The target was ribosome maturation factor RimP from unclassified Elusimicrobiota, possibly a single domain of it.

Target sequence: MDKISEIEQAIKPVLTQNRFELIETQYRREDGRWVVRLFIDKSEDSGQAGGRVTLDDCARVSDLAGDALDTVNVVDSRYVLEVSSPGVNRPLKTEAHFKKAVGQPVKVSTYAPVAEGSLQKNFKGELVGFQNETLEVEDITSGRVSIPLPAVAKANLDLI

Starting minibinder sequence: MLLSFLRWLKRKRRAIEVEDDGDDVIRASYYDEARGGRLYVIADLEDYQFTFIRERRPRRRRR

In silico complex, binder last:
Amino acid sequence: MDKISEIEQAIKPVLTQNRFELIETQYRREDGRWVVRLFIDKSEDSGQAGGRVTLDDCARVSDLAGDALDTVNVVDSRYVLEVSSPGVNRPLKTEAHFKKAVGQPVKVSTYAPVAEGSLQKNFKGELVGFQNETLEVEDITSGRVSIPLPAVAKANLDLI
Amino acid sequence: MLLSFLRWLKRKRRAIEVEDDGDDVIRASYYDEARGGRLYVIADLEDYQFTFIRERRPRRRRR
């Protein structure tokens, strides 16, 4: 099991219990320090209430996630824990995220080119559909492009 | 968002250190007695994103 999966396994239960969703986890060495970076949102139950993630929410999640990680010693050295709200241009990862984002501008990067004869790996435009684990994006440069979900390296809303 | 971040800063004690480099990112830090350390916060005004930053250490087992 890789380190990111261990981190997520340790913290997802306590975040879910506290009505938060874990959107993305990063674990990497930055500036001579190990950094665990978490992106959170409020769960779908709070999404109908229109609640935004506050700085106090980030602080609370930092305490909950940090205590969970330290109790199990998932990270076995000193580290920096960063907890971020998703911002306006939040990350899109799951099928549910993409389904909700249909009709909105997105930015998508892929691990490799997705169309024959094109080296393009970065796409920007309206997410016009999501079906069969495939994004349909109206890219500002290339027009309609189909991107399989497994090919997506990173995706965000692009609301500016 | 800027208003909510400024209100958050005002609720902290006067030991808050703020760095405003003239970009769209404001960085602040303060000592938190309950957590026993200096905490760091970042407000990205362009993306309307908050980040809360804290150093942590794993628990040791020695028995």

All structures and changes in binding described here came from computation, not from measurement.

The first variant combined F50Y, F52Y and I53N, and predicted affinity fell sharply. No reliable complex was modelled. All three sites lay on the binder's fourth strand, which paired with the target's backbone. Binder Phe50 had rested on target Leu55, Phe52 on target Leu55, Cys58, Ala59 and Ser62, and Ile53 on target Glu82. Burying a hydroxyl at 52 or placing a poor strand former at 53 may have been costly.

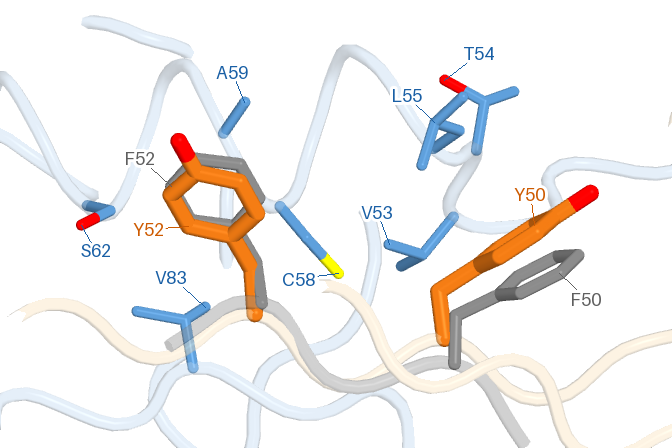
F50Y and F52Y near target Leu55, Cys58 and Ala59, with old side chains in gray, new ones in orange and target residues in blue. Throughout, dashed lines are the polar contacts of just the one model drawn; the text counts only contacts that most of the models share.

F50Y with T51N and I53L was also predicted to bind far worse than the starting design, and its placement was uncertain. Binder Thr51 had hydrogen-bonded to target Ser84. Threonine and isoleucine branch at the beta carbon and favor strands, so replacing both perhaps loosened the pairing.

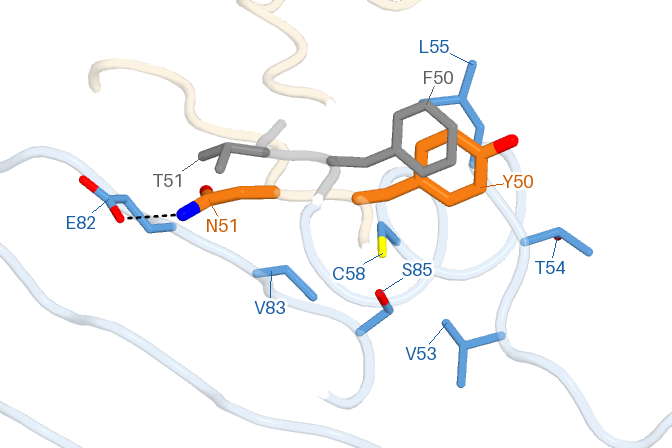
F50Y and T51N near target Leu55, Glu82, Val83 and Ser85.

Together, Q49L, E55I and R57W were expected to hurt badly. Binder Gln49 had donated a hydrogen bond to the backbone of target Ser85, and binder Glu55 had formed a salt bridge with target Arg78, which also lay against binder Arg57. The hydrophobic replacements could make neither polar interaction, though without a dependable model the cause remained open.

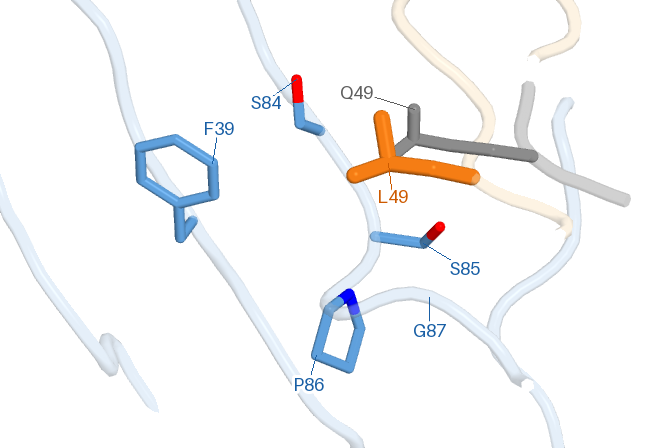
Q49L near target Ser84, Ser85, Pro86 and Gly87.

A variant carrying F50H, E55F and R56K was far inferior by the score and had no convincing placement. It put a more polar ring where the binder met target Leu55 and removed the charge opposite target Arg78. Binder Arg56 had bridged to target Asp67 and Asp70; lysine kept its charge but lacked its broad guanidinium group.

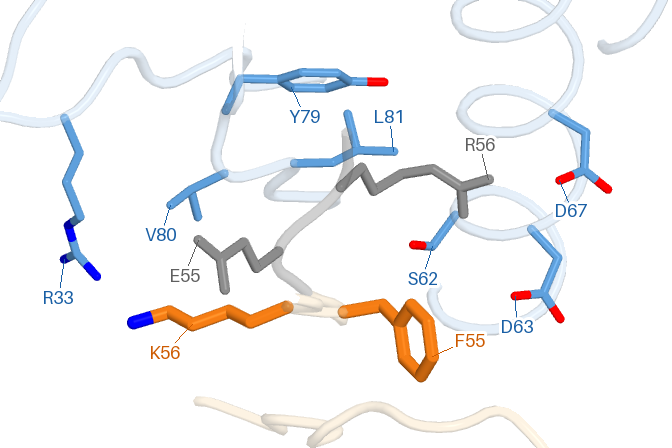
R56K and E55F laid onto the earlier design's pose, near target Asp63, Asp67, Tyr79 and Val80.

Predicted affinity fell with R35Q, D47S and R57V. In the binder's loops, Gln35 lost the salt bridge to target Asp63, and Ser47 lost the backbone hydrogen bond to target Val88. Binder Val57 still lay against target Arg78, now without a like charge, but any relief was apparently outweighed. Binder Phe52 also slipped off target Leu55.

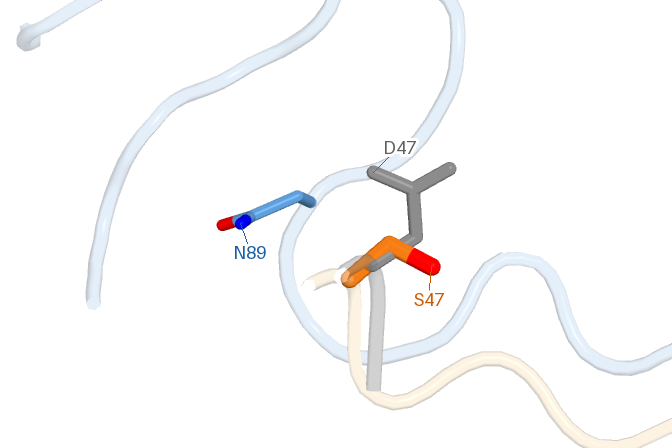
D47S beside target Asn89.

The pair D47Y and F50Q was predicted to be strongly deleterious, and the binder could not be placed with confidence. Binder Asp47 had bonded to target Val88 through its backbone, which need not depend on the side chain. The likelier problem was a polar glutamine replacing the ring that covered target Leu55.

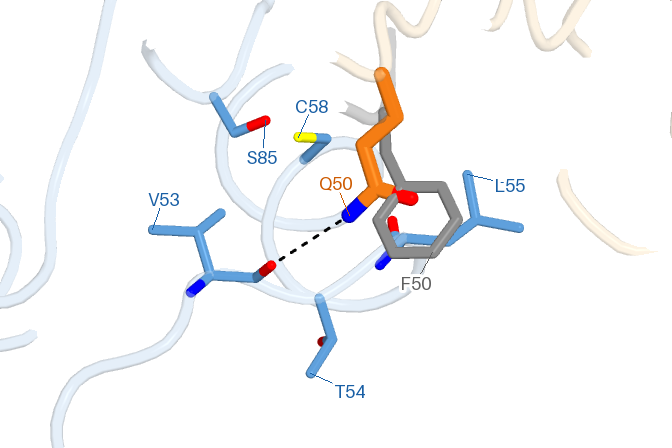
F50Q near target Thr54, Leu55, Cys58 and Ser85.

F52P, R54K and E55D were predicted to bind much worse, again without a trustworthy complex. Binder Phe52 had paired its backbone with target Val83, and proline lacks the amide hydrogen needed for regular strand pairing. The other mutations kept their charges but altered the reach toward target Asp63 and Arg78.

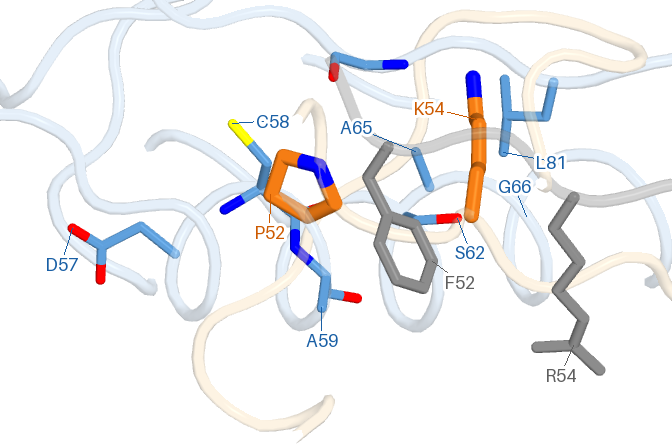
F52P and R54K laid onto the earlier design's pose, near target Cys58, Ala59, Ser62 and Val83.

With S4E and R57T, predicted affinity rose, and this variant became the current lead. Binder Arg57 had pressed a positive charge against target Arg78, whereas Thr57 only brushed Arg78 and Asp70. On the binder's helix, Glu4 grazed target Thr54, where serine had made no lasting contact. Relief of repulsion plausibly contributed, although neither mutation was tested alone and binder Phe52 lost contact with target Leu55.

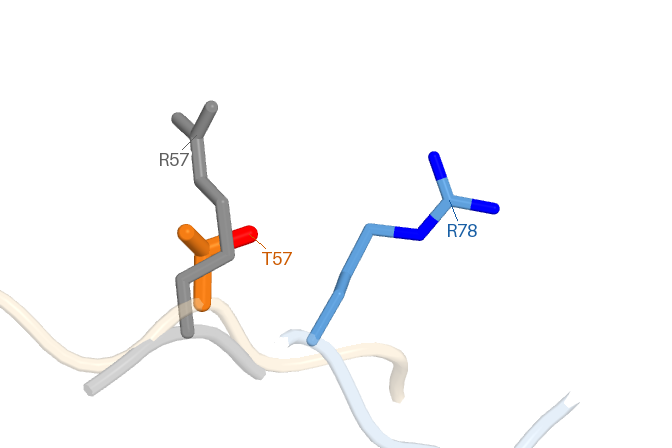
R57T beside target Arg78.

Adding E4T, F50Q and I53N to the current lead was expected to hurt severely. No credible complex emerged. Binder Glu4 had made only a marginal contact, so the more probable causes were the loss of binder Phe50 from target Thr54 and Leu55, and of binder Ile53 from target Glu82.

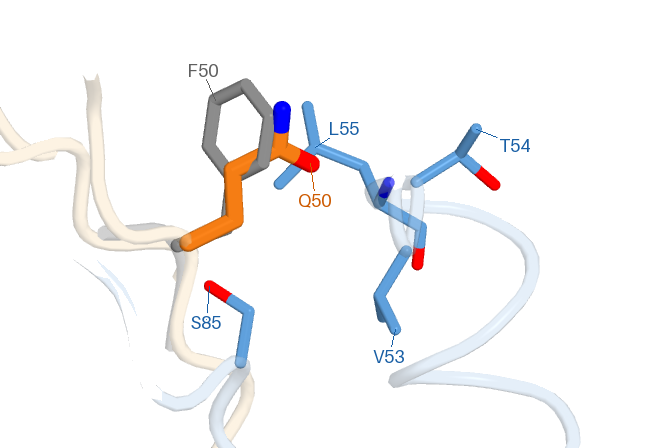
F50Q near target Val53, Thr54, Leu55 and Ser85.

R56W with P58Y was inferior by the score. Binder Trp56 kept arginine's packing on target Gly66, Tyr79 and Leu81 and hydrogen-bonded to target Asp70, but the salt bridges to Asp67 and Asp70 were gone. Binder Pro58 had sat against target Asp76 and Ser77, while tyrosine merely skimmed target Arg78. Either loss could have mattered.

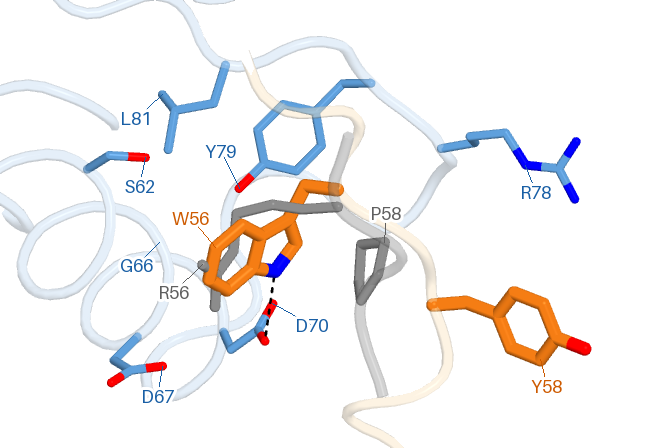
R56W and P58Y near target Asp67, Asp70, Arg78 and Tyr79.

Predicted affinity dropped steeply with W8L, F52M and R59D. Binder Leu8 stayed on target Leu55 but lost tryptophan's hydrogen bond to target Asp56. Binder Met52 kept the backbone pairing and touched target Cys58 and Ala59, but no longer Ser62. Binder Asp59 gave up a faint contact with target Asn73. Smaller, nonaromatic side chains probably filled the hydrophobic patch less well.

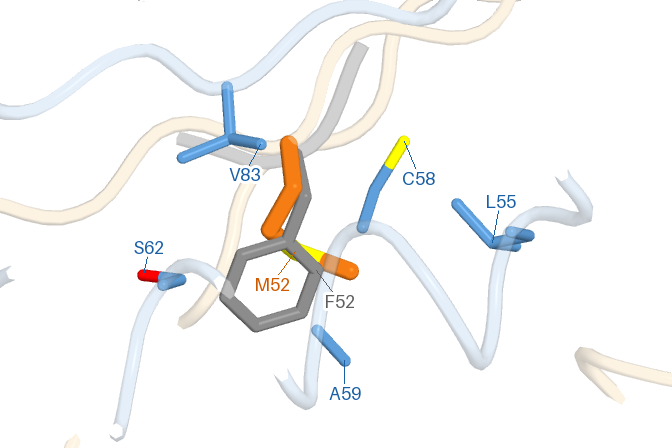
F52M near target Leu55, Cys58, Ala59 and Ser62.

The combination of R11Q, D47E and F50N was predicted to bind far worse and yielded no reliable placement. It removed the charge with which binder Arg11 had bridged to target Asp56, and lengthened the binder side chain near target Val88. It also put a small polar amide against target Leu55, probably a poor substitute for a ring.

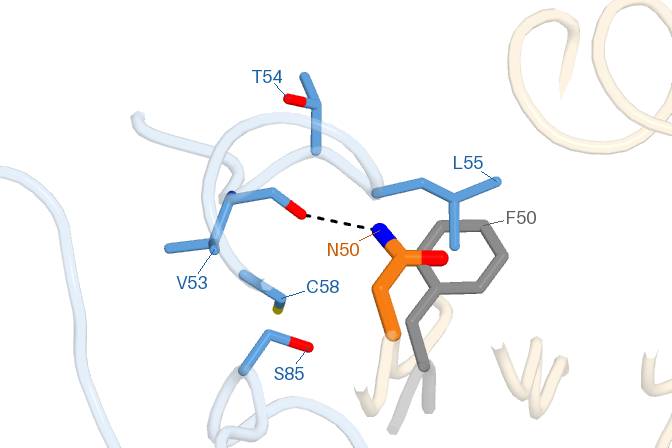
F50N near target Thr54, Leu55, Cys58 and Ser85.

Y48M, R54M and R56M were together predicted to be neutral, and the current lead was kept. Binder Met48 still covered target Val88, Met54 leaned on target Ser62, and Met56 retained the packing on target Gly66, Tyr79 and Leu81. The backbone pairing survived, but the arginines' salt bridges to target Asp63, Asp67 and Asp70 disappeared. New contacts from binder Glu55 to target Arg33 and binder Arg59 to target Asp70 may have compensated.

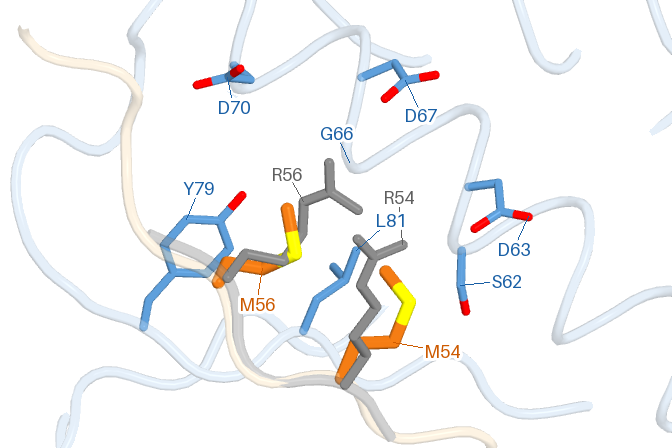
R56M and R54M near target Ser62, Asp63, Asp67 and Asp70.

T51V, R54Q and E55M left predicted affinity about level and were not retained. Binder Val51 lost the hydrogen bond to target Ser84. Binder Gln54 exchanged a salt bridge for hydrogen bonds to target Ser62 and Asp63, and Met55 exchanged another for packing along target Arg78, Tyr79 and Val80. With binder Phe52 back on target Leu55, gains and losses seemed to cancel.

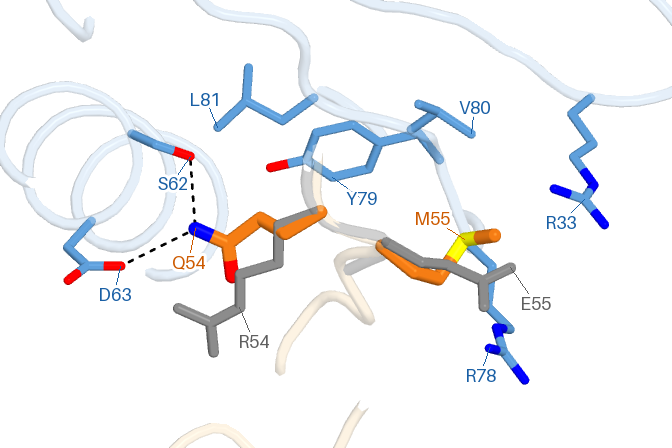
R54Q and E55M near target Ser62, Asp63, Arg78 and Val80.

W8F, D47N and F50Y were predicted to be beneficial, and the variant became the current lead. Binder Phe8 lost the hydrogen bond to target Asp56 but packed against both it and Leu55. Binder Asn47 kept the backbone bond to target Val88, Tyr50 kept phenylalanine's contacts with target Thr54, Leu55 and Ser85, and Phe52 regained target Leu55. Better packing around that leucine may explain the gain, though no mutation could be credited alone. Tyrosine was evidently acceptable at 50, suggesting that its earlier poor results depended on the accompanying mutations or the surrounding sequence.

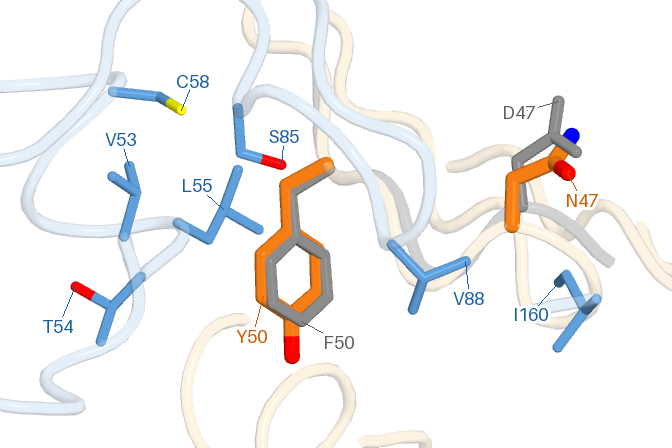
F50Y and D47N near target Thr54, Leu55, Ser85 and Val88.

R35S, Y50F and T51I were predicted to bind worse than the current lead. Binder Phe50 made the same contacts as tyrosine. Binder Ser35, however, lost the salt bridge to target Asp63, and Ile51 replaced the hydrogen bond to target Ser84 with glancing contacts. Those polar losses offered the simplest explanation, and a new hydrogen bond from binder Glu4 to the backbone of target Leu55 did not offset them.

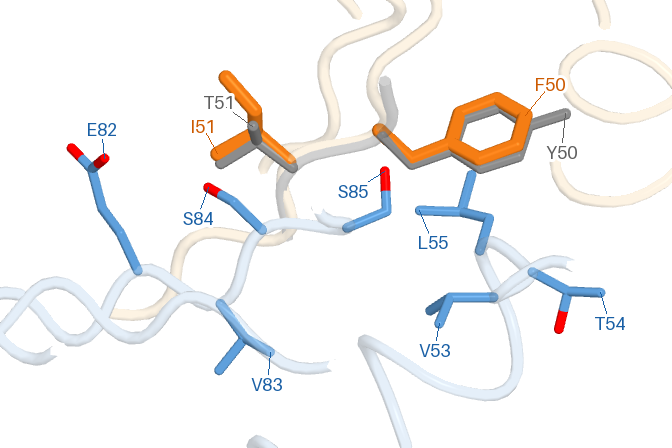
Y50F and T51I near target Leu55, Glu82, Ser84 and Ser85.

Predicted affinity also fell with T51I and R56M. Binder Ile51 leaned on target Glu82 instead of bonding to Ser84, Met56 lost the bridges to target Asp67 and Asp70, and Phe52 left target Leu55. Binder Arg35 gained a bridge to target Asp67, yet that was apparently insufficient. Similar losses at 51 and 56 had been tolerated separately in neutral variants, so their cost seemed to depend on context.

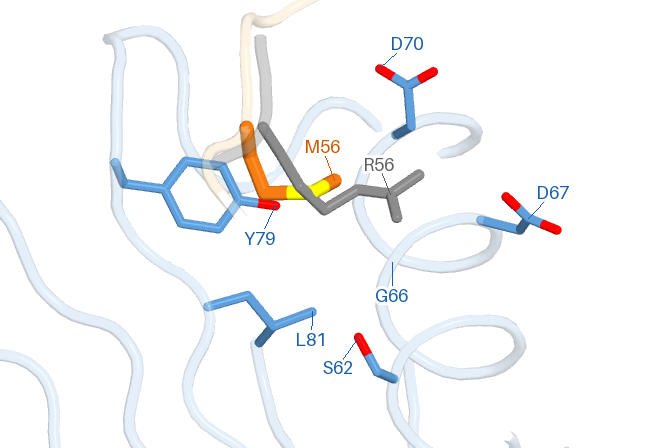
R56M near target Gly66, Asp67, Asp70 and Tyr79.

In the binder's tail, R59P, R60S and R61E made little difference to the score and were not carried forward. Binder Pro59 settled on target Asp70, Ser60 bonded to the backbone of target Asp76, and Glu61 left target Asn73 for Ser77 and a salt bridge with Arg78. Binder Arg62 reached target Asp70, but Glu55 lost its own bridge to target Arg78. Contacts from a probably flexible tail may have been worth little.

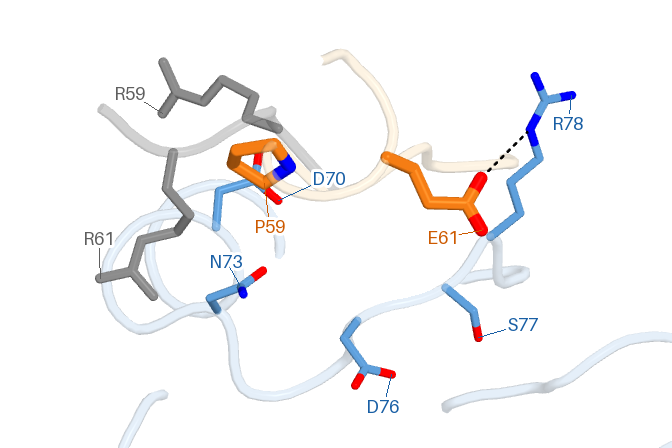
R61E and R59P near target Asp70, Asp76, Ser77 and Arg78, with the old binder laid onto the new pose.

K12R with E46R was predicted to be neutral, leaving the current lead in place. Binder position 12 made no persistent target contact with either side chain, and position 46 only grazed target Ile160 with either charge. Both seemed too peripheral to matter much.

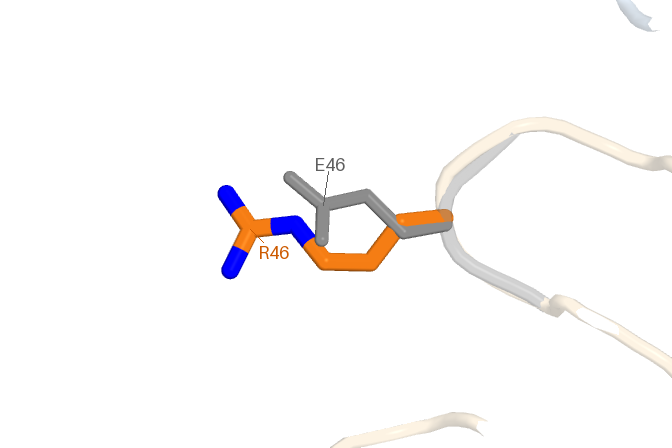
E46R, with no target residue close enough to be drawn.

The best design overall carried S4E, W8F, D47N, F50Y and R57T. It was predicted to bind far better than the starting design, with a confidently modelled interface.

Final sequence: MLLEFLRFLKRKRRAIEVEDDGDDVIRASYYDEARGGRLYVIADLENYQYTFIRERTPRRRRR

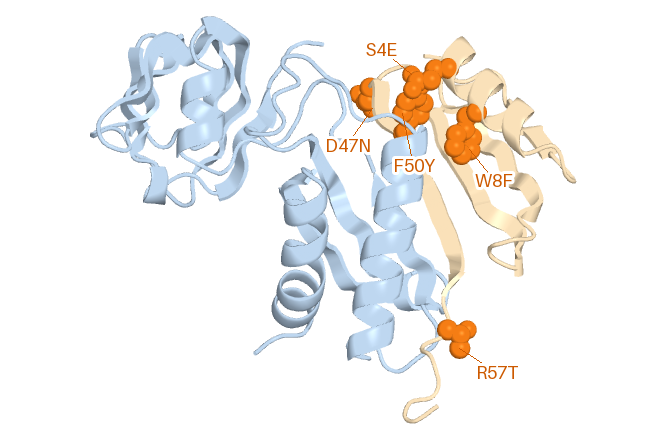
The whole final complex, with the target in pale blue, the binder in pale orange and side chains that differ from the start as orange spheres.

The predictions favored a binder strand that paired with the target's backbone at Tyr79, Leu81, Val83 and Ser85, extended by a bond from binder position 47 to target Val88. They also favored hydrophobic cover for target Leu55, supplied by binder Phe5, Phe8, Val41, Tyr50 and Phe52, with Phe52 reaching target Cys58, Ala59 and Ser62. Position 50 fared best with tyrosine or phenylalanine, and 52 with phenylalanine. Binder Thr51 and Ile53 suited the strand, with threonine also bonding to target Ser84.

Around that core, the predictions favored arginine at binder positions 11 and 35, facing target Asp56 and Asp63, and a small neutral residue at 57 beside target Arg78. Binder Arg54, Glu55 and Arg56 complemented the target's charges, but uncharged side chains that kept packing or hydrogen bonds were tolerated there in some combinations. Since every variant held several mutations, the choices to avoid remained inferences: glutamine, asparagine or histidine at 50, replacement of Phe52, proline or asparagine in the middle of the pairing strand, and loss of the polar contacts at 51 and 56 together.